Biochemist: The target is an OmpR/PhoB-type domain-containing protein from Micromonospora acroterricola: MREFELLHLLMLHARRVVTRHQINRLLWSGEGDASNSLNVHIRRLRRRLGDNLRKPSIIVSVRGMGYRLDPP

The starting nanobody, numbered sequentially, is: QVQLQESGGGLVQAGGSLRLSCAASGTISIYTAMGWYRQAPGKQREWVAGIIGASFTFYADFVKGRFTISRDNAKNTVFLQMNSLKPEDTAVYYCNRPPGPGGLTDGPWGKGTQVTVSS

Structure prediction before any mutation:
Amino acid sequence: MREFELLHLLMLHARRVVTRHQINRLLWSGEGDASNSLNVHIRRLRRRLGDNLRKPSIIVSVRGMGYRLDPP
Amino acid sequence: QVQLQESGGGLVQAGGSLRLSCAASGTISIYTAMGWYRQAPGKQREWVAGIIGASFTFYADFVKGRFTISRDNAKNTVFLQMNSLKPEDTAVYYCNRPPGPGGLTDGPWGKGTQVTVSS
């Protein structure tokens, strides 16, 4: 369920950065899940999308901010 | 104004199969996420499966490979193929869009379709 909601949120904002704060507020009610938990979900999504885990091009990390979905 | 109508439920023996349909009366974008949910008597509604785009599918852990969600955008229809049914799968099944930003669904719940699995 979390990965379904996460991918949906990123697709709604395709090509725009979604911050870690926005993800936590909108999906996890501001609980502030450990950053490792979000990183695990992103890794799983990248794997499902066939993204490169070392040099991602579909779900791009934006250092210090969050993630952006760049559709192929 | 998209309206969703569930169908395909019924009475089936344990181990049997059913295919549920979710017909949309308006146009659904290929990027529209759709989910299946279920509610047994006296329990809270729970998420079963979701699909985004043509083929990005997601399942609750209790599904364990028994159900398959799919969609036919030409027919504005989402399906749930349910195999290896168990008595604990007995519930009313609903389709709906997942929550958008802020956790809200975009429409009211439909009547659902009853699935009853006898042992």
């Amino acid at each position: 369920m979390r990965e379904f909601e996460l991918l949906h949120l990123l697709m709604l904002h395709a090509r725009r950065v979604v911050t870690r704060h926005q993800i936590n507020r909108l999906l996890w009610s501001g609980e502030g899940d450990a950053s490792n938990s979000l990183n695990v979900h992103i890794r799983r999504l990248r794997r499902r999308l066939g993204d490169n885990l070392r040099k991602p091009s579909i779900i791009v990390s934006v250092r210090g901010m969050g993630y952006r979905l760049d559709p192929p | 104004q998209v309206q969703l109508q569930e169908s395909g439920g019924g009475l089936v023996q344990a181990g049997g199969s059913l295919r549920l349909s979710c017909a949309a009366s308006g146009t659904i974008s290929i990027y529209t996420a759709m989910g299946w949910y279920r509610q047994a008597p006296g329990k809270q509604r729970e998420w079963v499966a979701g699909i985004i785009g043509a083929s990005f599918t997601f399942y609750a852990d209790f599904v364990k490979g028994r159900f398959t969600i799919s969609r036919d955008n030409a027919k504005n229809t989402v399906f749930l193929q349910m195999n290896s049914l168990k008595p604990e799968d007995t519930a009313v099944y609903y389709c709906n869009r997942p929550p958008g930003p802020g956790g809200l669904t975009d429409g009211p719940w439909g009547k659902g379709t009853q699935v009853t699995v006898s042992s």

Structural biologist: All structures and outcomes here are predictions, with no measured affinities behind them.

Biochemist: What happens with G50K, F56S, P99V and G102Q?

Structural biologist: In the binder's CDR2, Phe56 rests against target Leu7 and Leu49; the other three only graze the target. The variant ranks worse, with no reliable pose. Losing that hydrophobic contact may contribute. The start remains our reference.

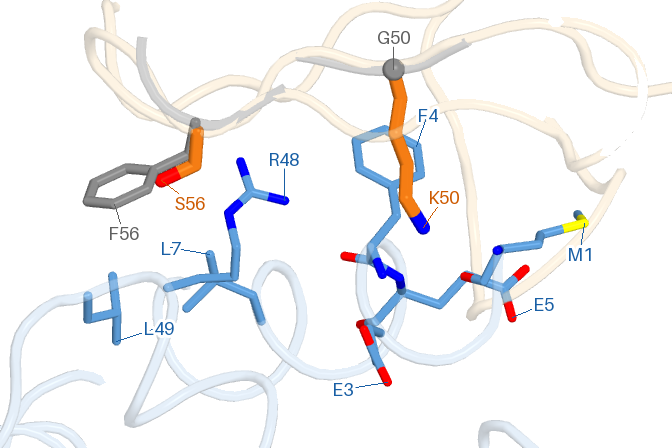
F56S and G50K overlaid on the earlier pose near target Phe4, Leu7 and Leu49, with old side chains gray, new ones orange and target residues blue. Dashes in these pictures mark polar contacts in a single prediction; the description keeps to bonds found in a majority of the models.

Biochemist: And F56I, G100M, P101L and D106A?

Structural biologist: Besides Phe56, this replaces CDR3's Pro101, which meets target Leu12, and two residues without steady contacts. It ranks better and becomes the reference. Ile56 keeps both leucine contacts, Met100 covers target Leu9 and Leu12, and binder Gly102 gains a backbone hydrogen bond with target Leu26. The added CDR3 contacts may help.

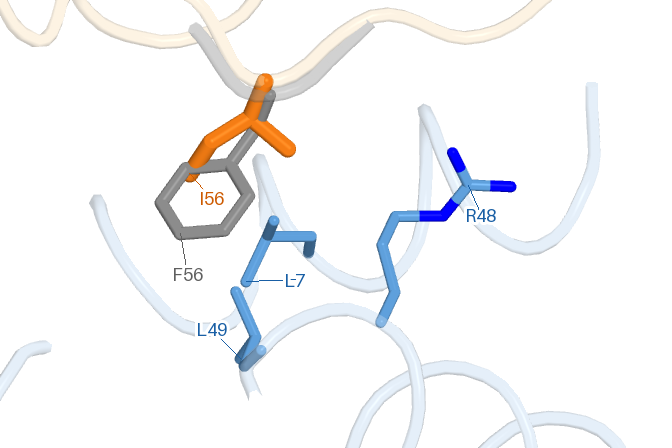
F56I beside target Leu7, Arg48 and Leu49.

Biochemist: What about P98F, M100G and A106D?

Structural biologist: CDR3's Pro98 sits on target Phe4 and His8, Met100 covers its two leucines, and Ala106 has no steady partner. This ranks far worse, without a dependable pose. Crowding at 98 or losing the methionine could be responsible.

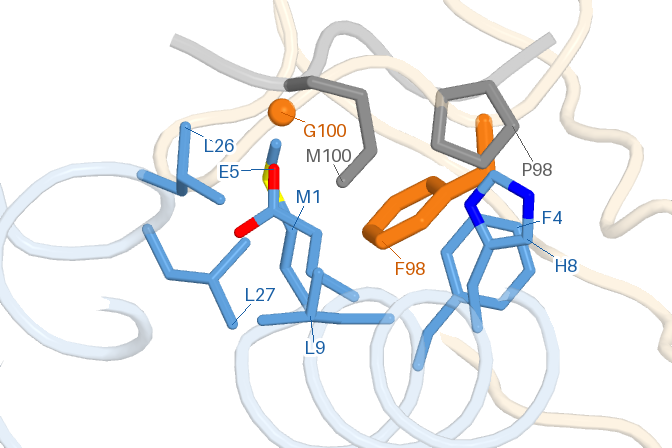
P98F and M100G on the earlier pose, near target Phe4, His8 and Leu9.

Biochemist: How do F58D and P98I fare?

Structural biologist: CDR2's Phe58 contacts target Glu3, Phe4, Leu7, Leu45 and Arg48, while Pro98 meets Phe4 and His8. The pair ranks far worse and cannot be placed confidently. In the reference pose, aspartate probably suits that largely hydrophobic patch poorly.

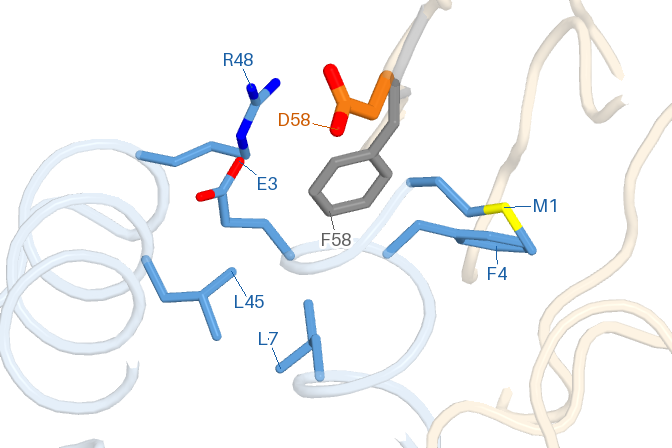
F58D on the earlier pose, near target Glu3, Phe4 and Leu7.

Biochemist: What do G35Q and L104I do?

Structural biologist: CDR1's Gly35 brushes target Phe4, and Leu104 makes no lasting contact. The ranking is about the same, so the reference stays. Gln35 now leans on Phe4, but the bond from binder Gly102 to target Leu26 disappears, perhaps cancelling any gain.

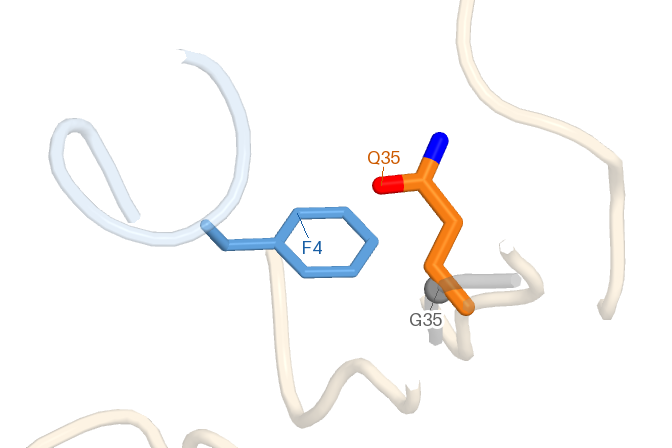
G35Q beside target Phe4.

Biochemist: Suppose F58D and P98I come with P99T?

Structural biologist: Phe58 and Pro98 have the contacts just described, and Pro99 grazes target Glu5. This variant ranks better and is carried forward. The pose shifts: Asp58 hydrogen-bonds to the backbone of target Met1, and Ile98 makes a backbone hydrogen bond to target His8. Binder Tyr31 gains target Leu49 and Pro72, and binder Ser55 bonds to target Arg48, while framework Trp47 loses its contacts.

Only P99T separates this from the F58D and P98I pair, so it makes the difference here. Since Thr99 merely skims target Leu12, it probably acts indirectly, perhaps by freeing the loop from proline's rigid backbone.

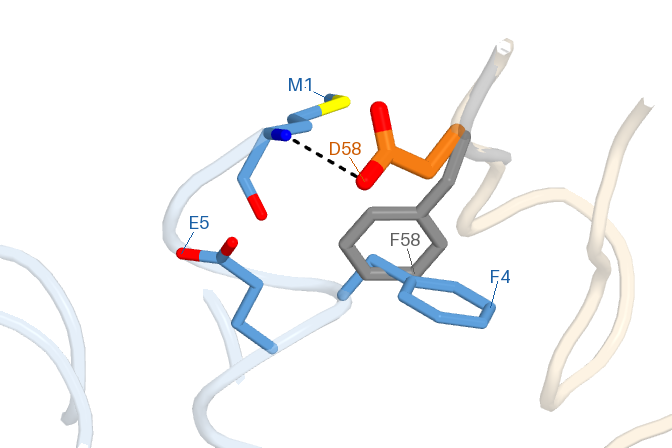
F58D near target Met1, Phe4 and Glu5, with the old binder overlaid on the new pose.

Biochemist: And S55G with T105S?

Structural biologist: Ser55's backbone bonds to target Arg48; Thr105 has no stable contact. Together the mutations rank better, giving a new reference. Gly55 keeps the bond, and binder Tyr31 adds target Leu69. Glycine may let CDR2 turn more comfortably.

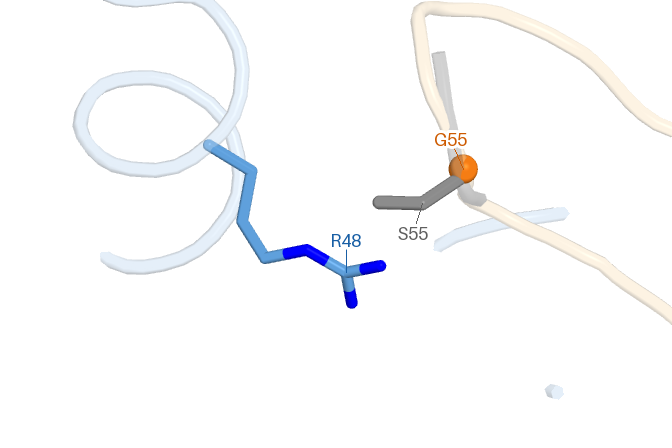
S55G beside target Arg48.

Biochemist: What comes of I56W and L101F?

Structural biologist: Ile56 now lies against target Glu3, Phe4 and Arg48, and Leu101 against target Leu9 and Leu12. The result ranks far worse. Trp56 reaches target Leu7, Leu45 and Leu49, Phe101 moves to target Leu26 and Leu27, and binder Tyr31 loses Leu69. The larger rings may disturb the surrounding fit.

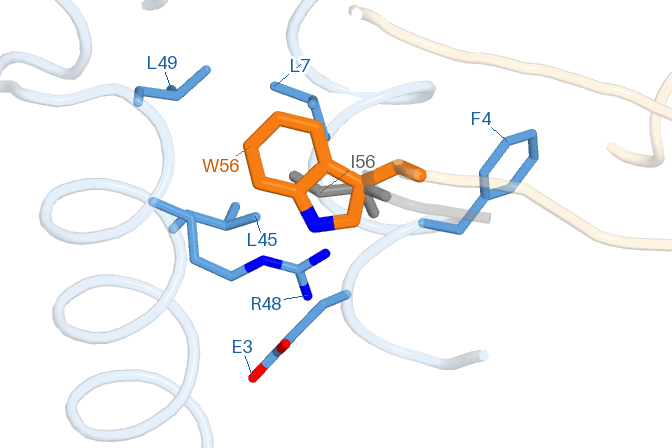
I56W among target Phe4, Leu7, Leu45, Arg48 and Leu49.

Biochemist: How about D58T and T99V?

Structural biologist: Asp58 touches target Met1 and Phe4, near the like-charged Glu5, and Thr99 skims target Leu12. This ranks far worse. Thr58 bonds to Met1's backbone and touches Phe4, and Val99 still skims Leu12, so the contacts don't explain the drop.

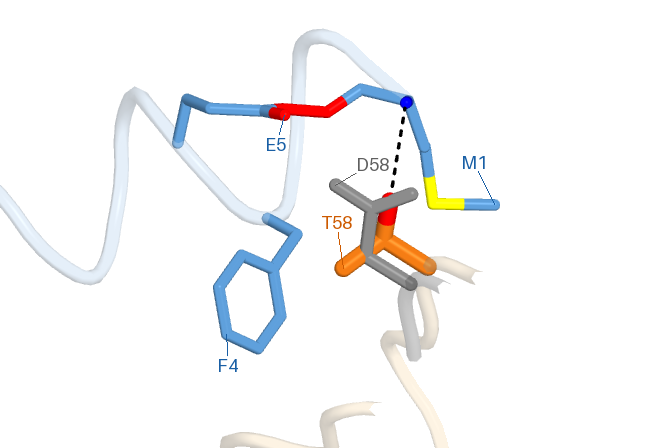
D58T beside target Met1, Phe4 and Glu5.

Biochemist: What of G50M and M100R?

Structural biologist: Gly50 lightly touches target Phe4, and Met100 now only brushes target His8 and Leu12. The variant ranks far worse, with no trustworthy pose. Methionine may lack room at 50, or arginine's charge may be unwelcome near Leu12.

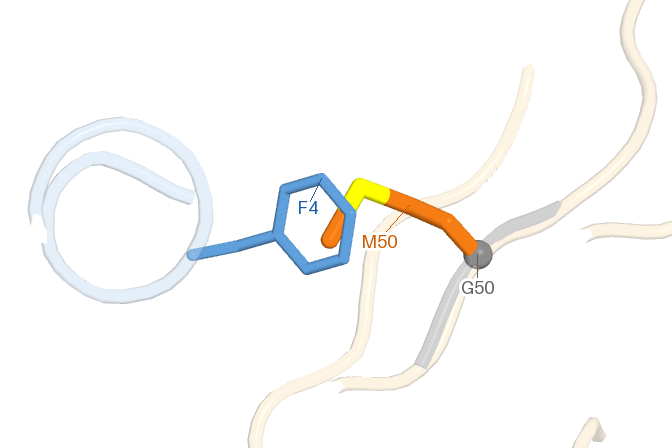
G50M on the earlier pose, beside target Phe4.

Biochemist: And D58I with I98T?

Structural biologist: Asp58 meets target Met1 and Phe4, while Ile98 nestles against target His8 and bonds to it. These rank far worse, and no reliable pose emerges. Isoleucine has no polar side chain at 58, and threonine offers His8 less hydrophobic surface; either could matter.

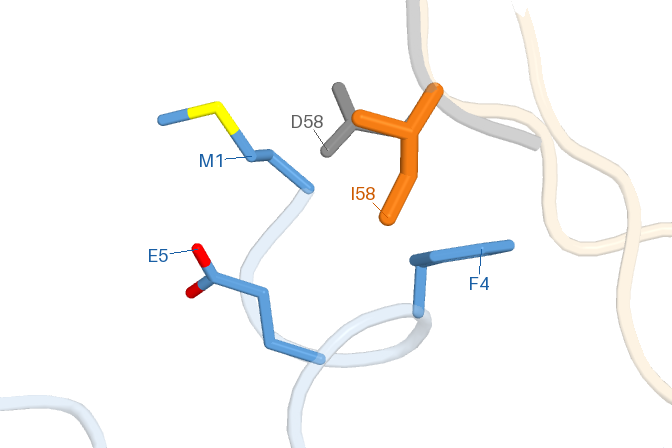
D58I on the earlier pose, near target Met1, Phe4 and Glu5.

Biochemist: Where do G50A, D58N, I98L and L101H land?

Structural biologist: On the target, Gly50 grazes Phe4, Asp58 meets Met1 and Phe4, Ile98 holds His8, and Leu101 covers Leu9 and Leu12. The combination ranks worse. Asn58 hydrogen-bonds to target Met1 and Glu5, and Ala50 and Leu98 both press on Phe4, but His101 makes only glancing contacts. Losing the leucine's packing may outweigh those gains.

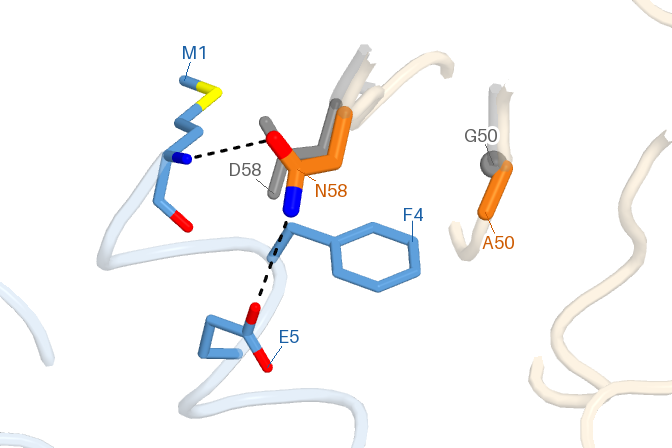
D58N and G50A beside target Met1, Phe4 and Glu5.

Biochemist: What about I51V and A54G?

Structural biologist: In CDR2, Ile51 hardly reaches target Phe4, and Ala54 has no steady partner. This ranks better and takes over as the reference. Their contacts are unchanged and offer no explanation, though the loop may settle more easily.

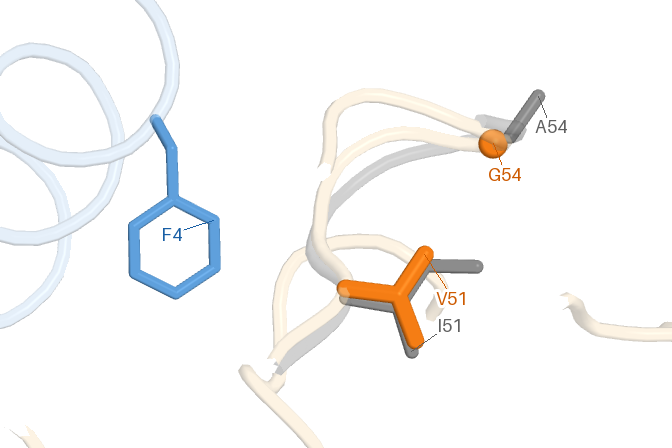
I51V and A54G with target Phe4.

Biochemist: How do I56W and T57V do?

Structural biologist: Ile56 contacts target Glu3, Phe4 and Arg48; Thr57 brushes target Met1 and Phe4. The pair ranks far worse. Trp56 spreads over more of the target and Val57 changes little, but binder Tyr31 again loses target Leu69. Both tryptophan variants share that loss, suggesting that bulk here compromises packing elsewhere.

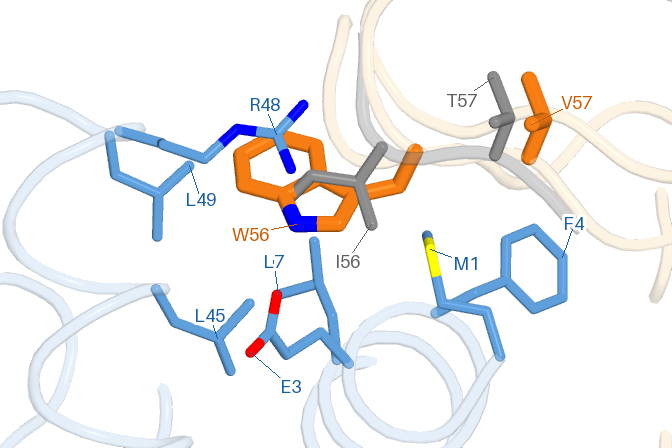
I56W and T57V near target Met1, Phe4, Leu7 and Arg48.

Biochemist: And I52Y with L101S?

Structural biologist: CDR2's Ile52 sits on the target helix at Phe4, Leu7 and His8, with Leu101 farther along at Leu9 and Leu12. This variant ranks far worse. It adopts a different pose, with Tyr52 against target Phe4 and Arg48 and Ser101 making no steady contact. Tyrosine may not fit isoleucine's space, and serine probably cannot replace leucine's packing.

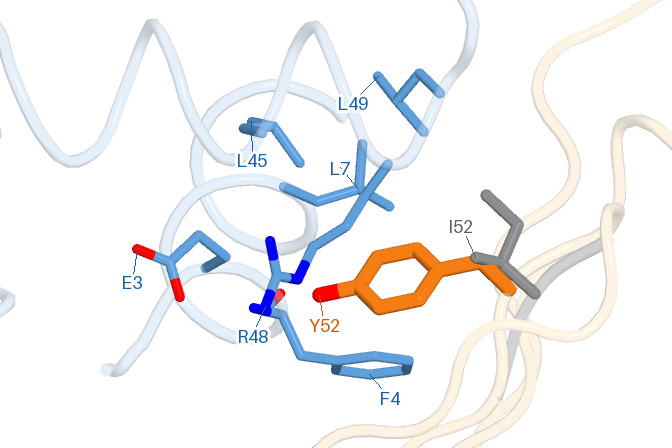
I52Y near target Phe4 and Arg48, with the old binder overlaid on the new pose.

Biochemist: What happens with G50P, G55T and I56A?

Structural biologist: Gly50 grazes target Phe4, Gly55 bonds to target Arg48, and Ile56 touches both, plus Glu3. The set ranks far worse and lacks a convincing pose. Replacing the glycines may strain CDR2, while alanine offers less packing surface.

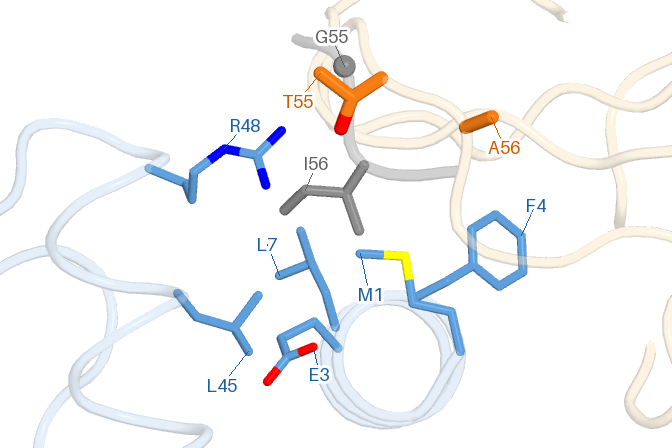
I56A and G55T on the earlier pose, near target Glu3, Phe4 and Arg48.

Biochemist: How about Y31R, I52K, G55K and L101Q?

Structural biologist: CDR1's Tyr31 lies among target Met11, Leu49, Ile58, Leu69, Pro71 and Pro72. Ile52 and Leu101 cover the target helix, and Gly55 bonds to Arg48. This ranks far worse, with no credible pose. Charged and polar groups likely suit these mostly hydrophobic surfaces poorly.

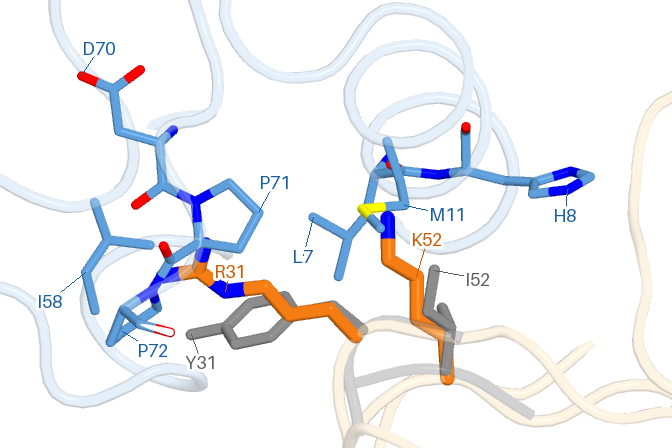
I52K and Y31R on the earlier pose, near target Leu7, His8, Met11 and Pro72.

Biochemist: And G55L with D58M?

Structural biologist: Gly55 bonds to target Arg48, and Asp58 to the backbone of target Met1. The variant ranks far worse. Leu55 keeps its backbone bond, but Met58 lies on target Phe4 and Glu5 without holding Met1. That loss, or reduced flexibility at 55, may be the cost.

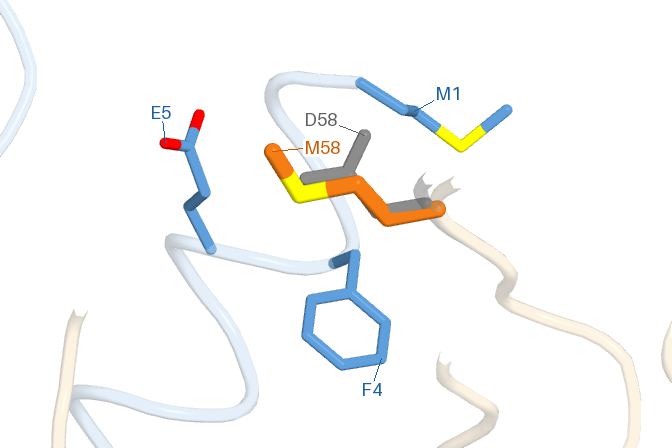
D58M beside target Met1, Phe4 and Glu5.

Biochemist: Which design comes out best overall?

Structural biologist: The reference carrying I51V, A54G, S55G, F56I, F58D, P98I, P99T, G100M, P101L, T105S and D106A. It ranks far better than the start, and its interface is confidently predicted: QVQLQESGGGLVQAGGSLRLSCAASGTISIYTAMGWYRQAPGKQREWVAGVIGGGITDYADFVKGRFTISRDNAKNTVFLQMNSLKPEDTAVYYCNRITMLGGLSAGPWGKGTQVTVSS

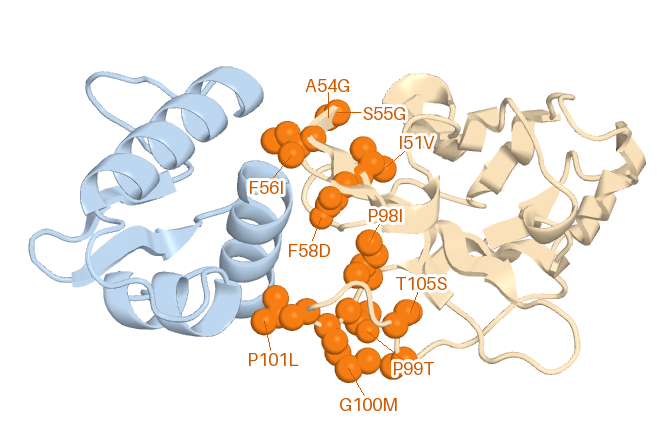
The final complex, with the target pale blue, the binder pale orange and side chains that differ from the start as orange spheres.

Biochemist: So what does this target want from a binder?

Structural biologist: The predictions favor medium-sized hydrophobic side chains along the target's first helix: binder Ile56 on Glu3 and Phe4, Ile52 on Phe4, Leu7 and His8, Ile98 on His8, and Leu101 on Leu9 and Leu12. The binder's small Ala33 also meets His8, and its aromatic Tyr31 covers the patch around target Met11 and Leu69.

Hydrogen bonds join the binder's backbone at 55 and 98 to target Arg48 and His8, and its Asp58 to target Met1. Asp58 with Ile98 is favored only alongside Thr99, and the best design has glycines at 50, 54 and 55.

Because the mutations come in groups, individual blame is uncertain. Still, the predictions argue against tryptophan at 56, large residues at 50, replacing Asp58 in this pose, and charged or strongly polar substitutes at 31, 52 and 101.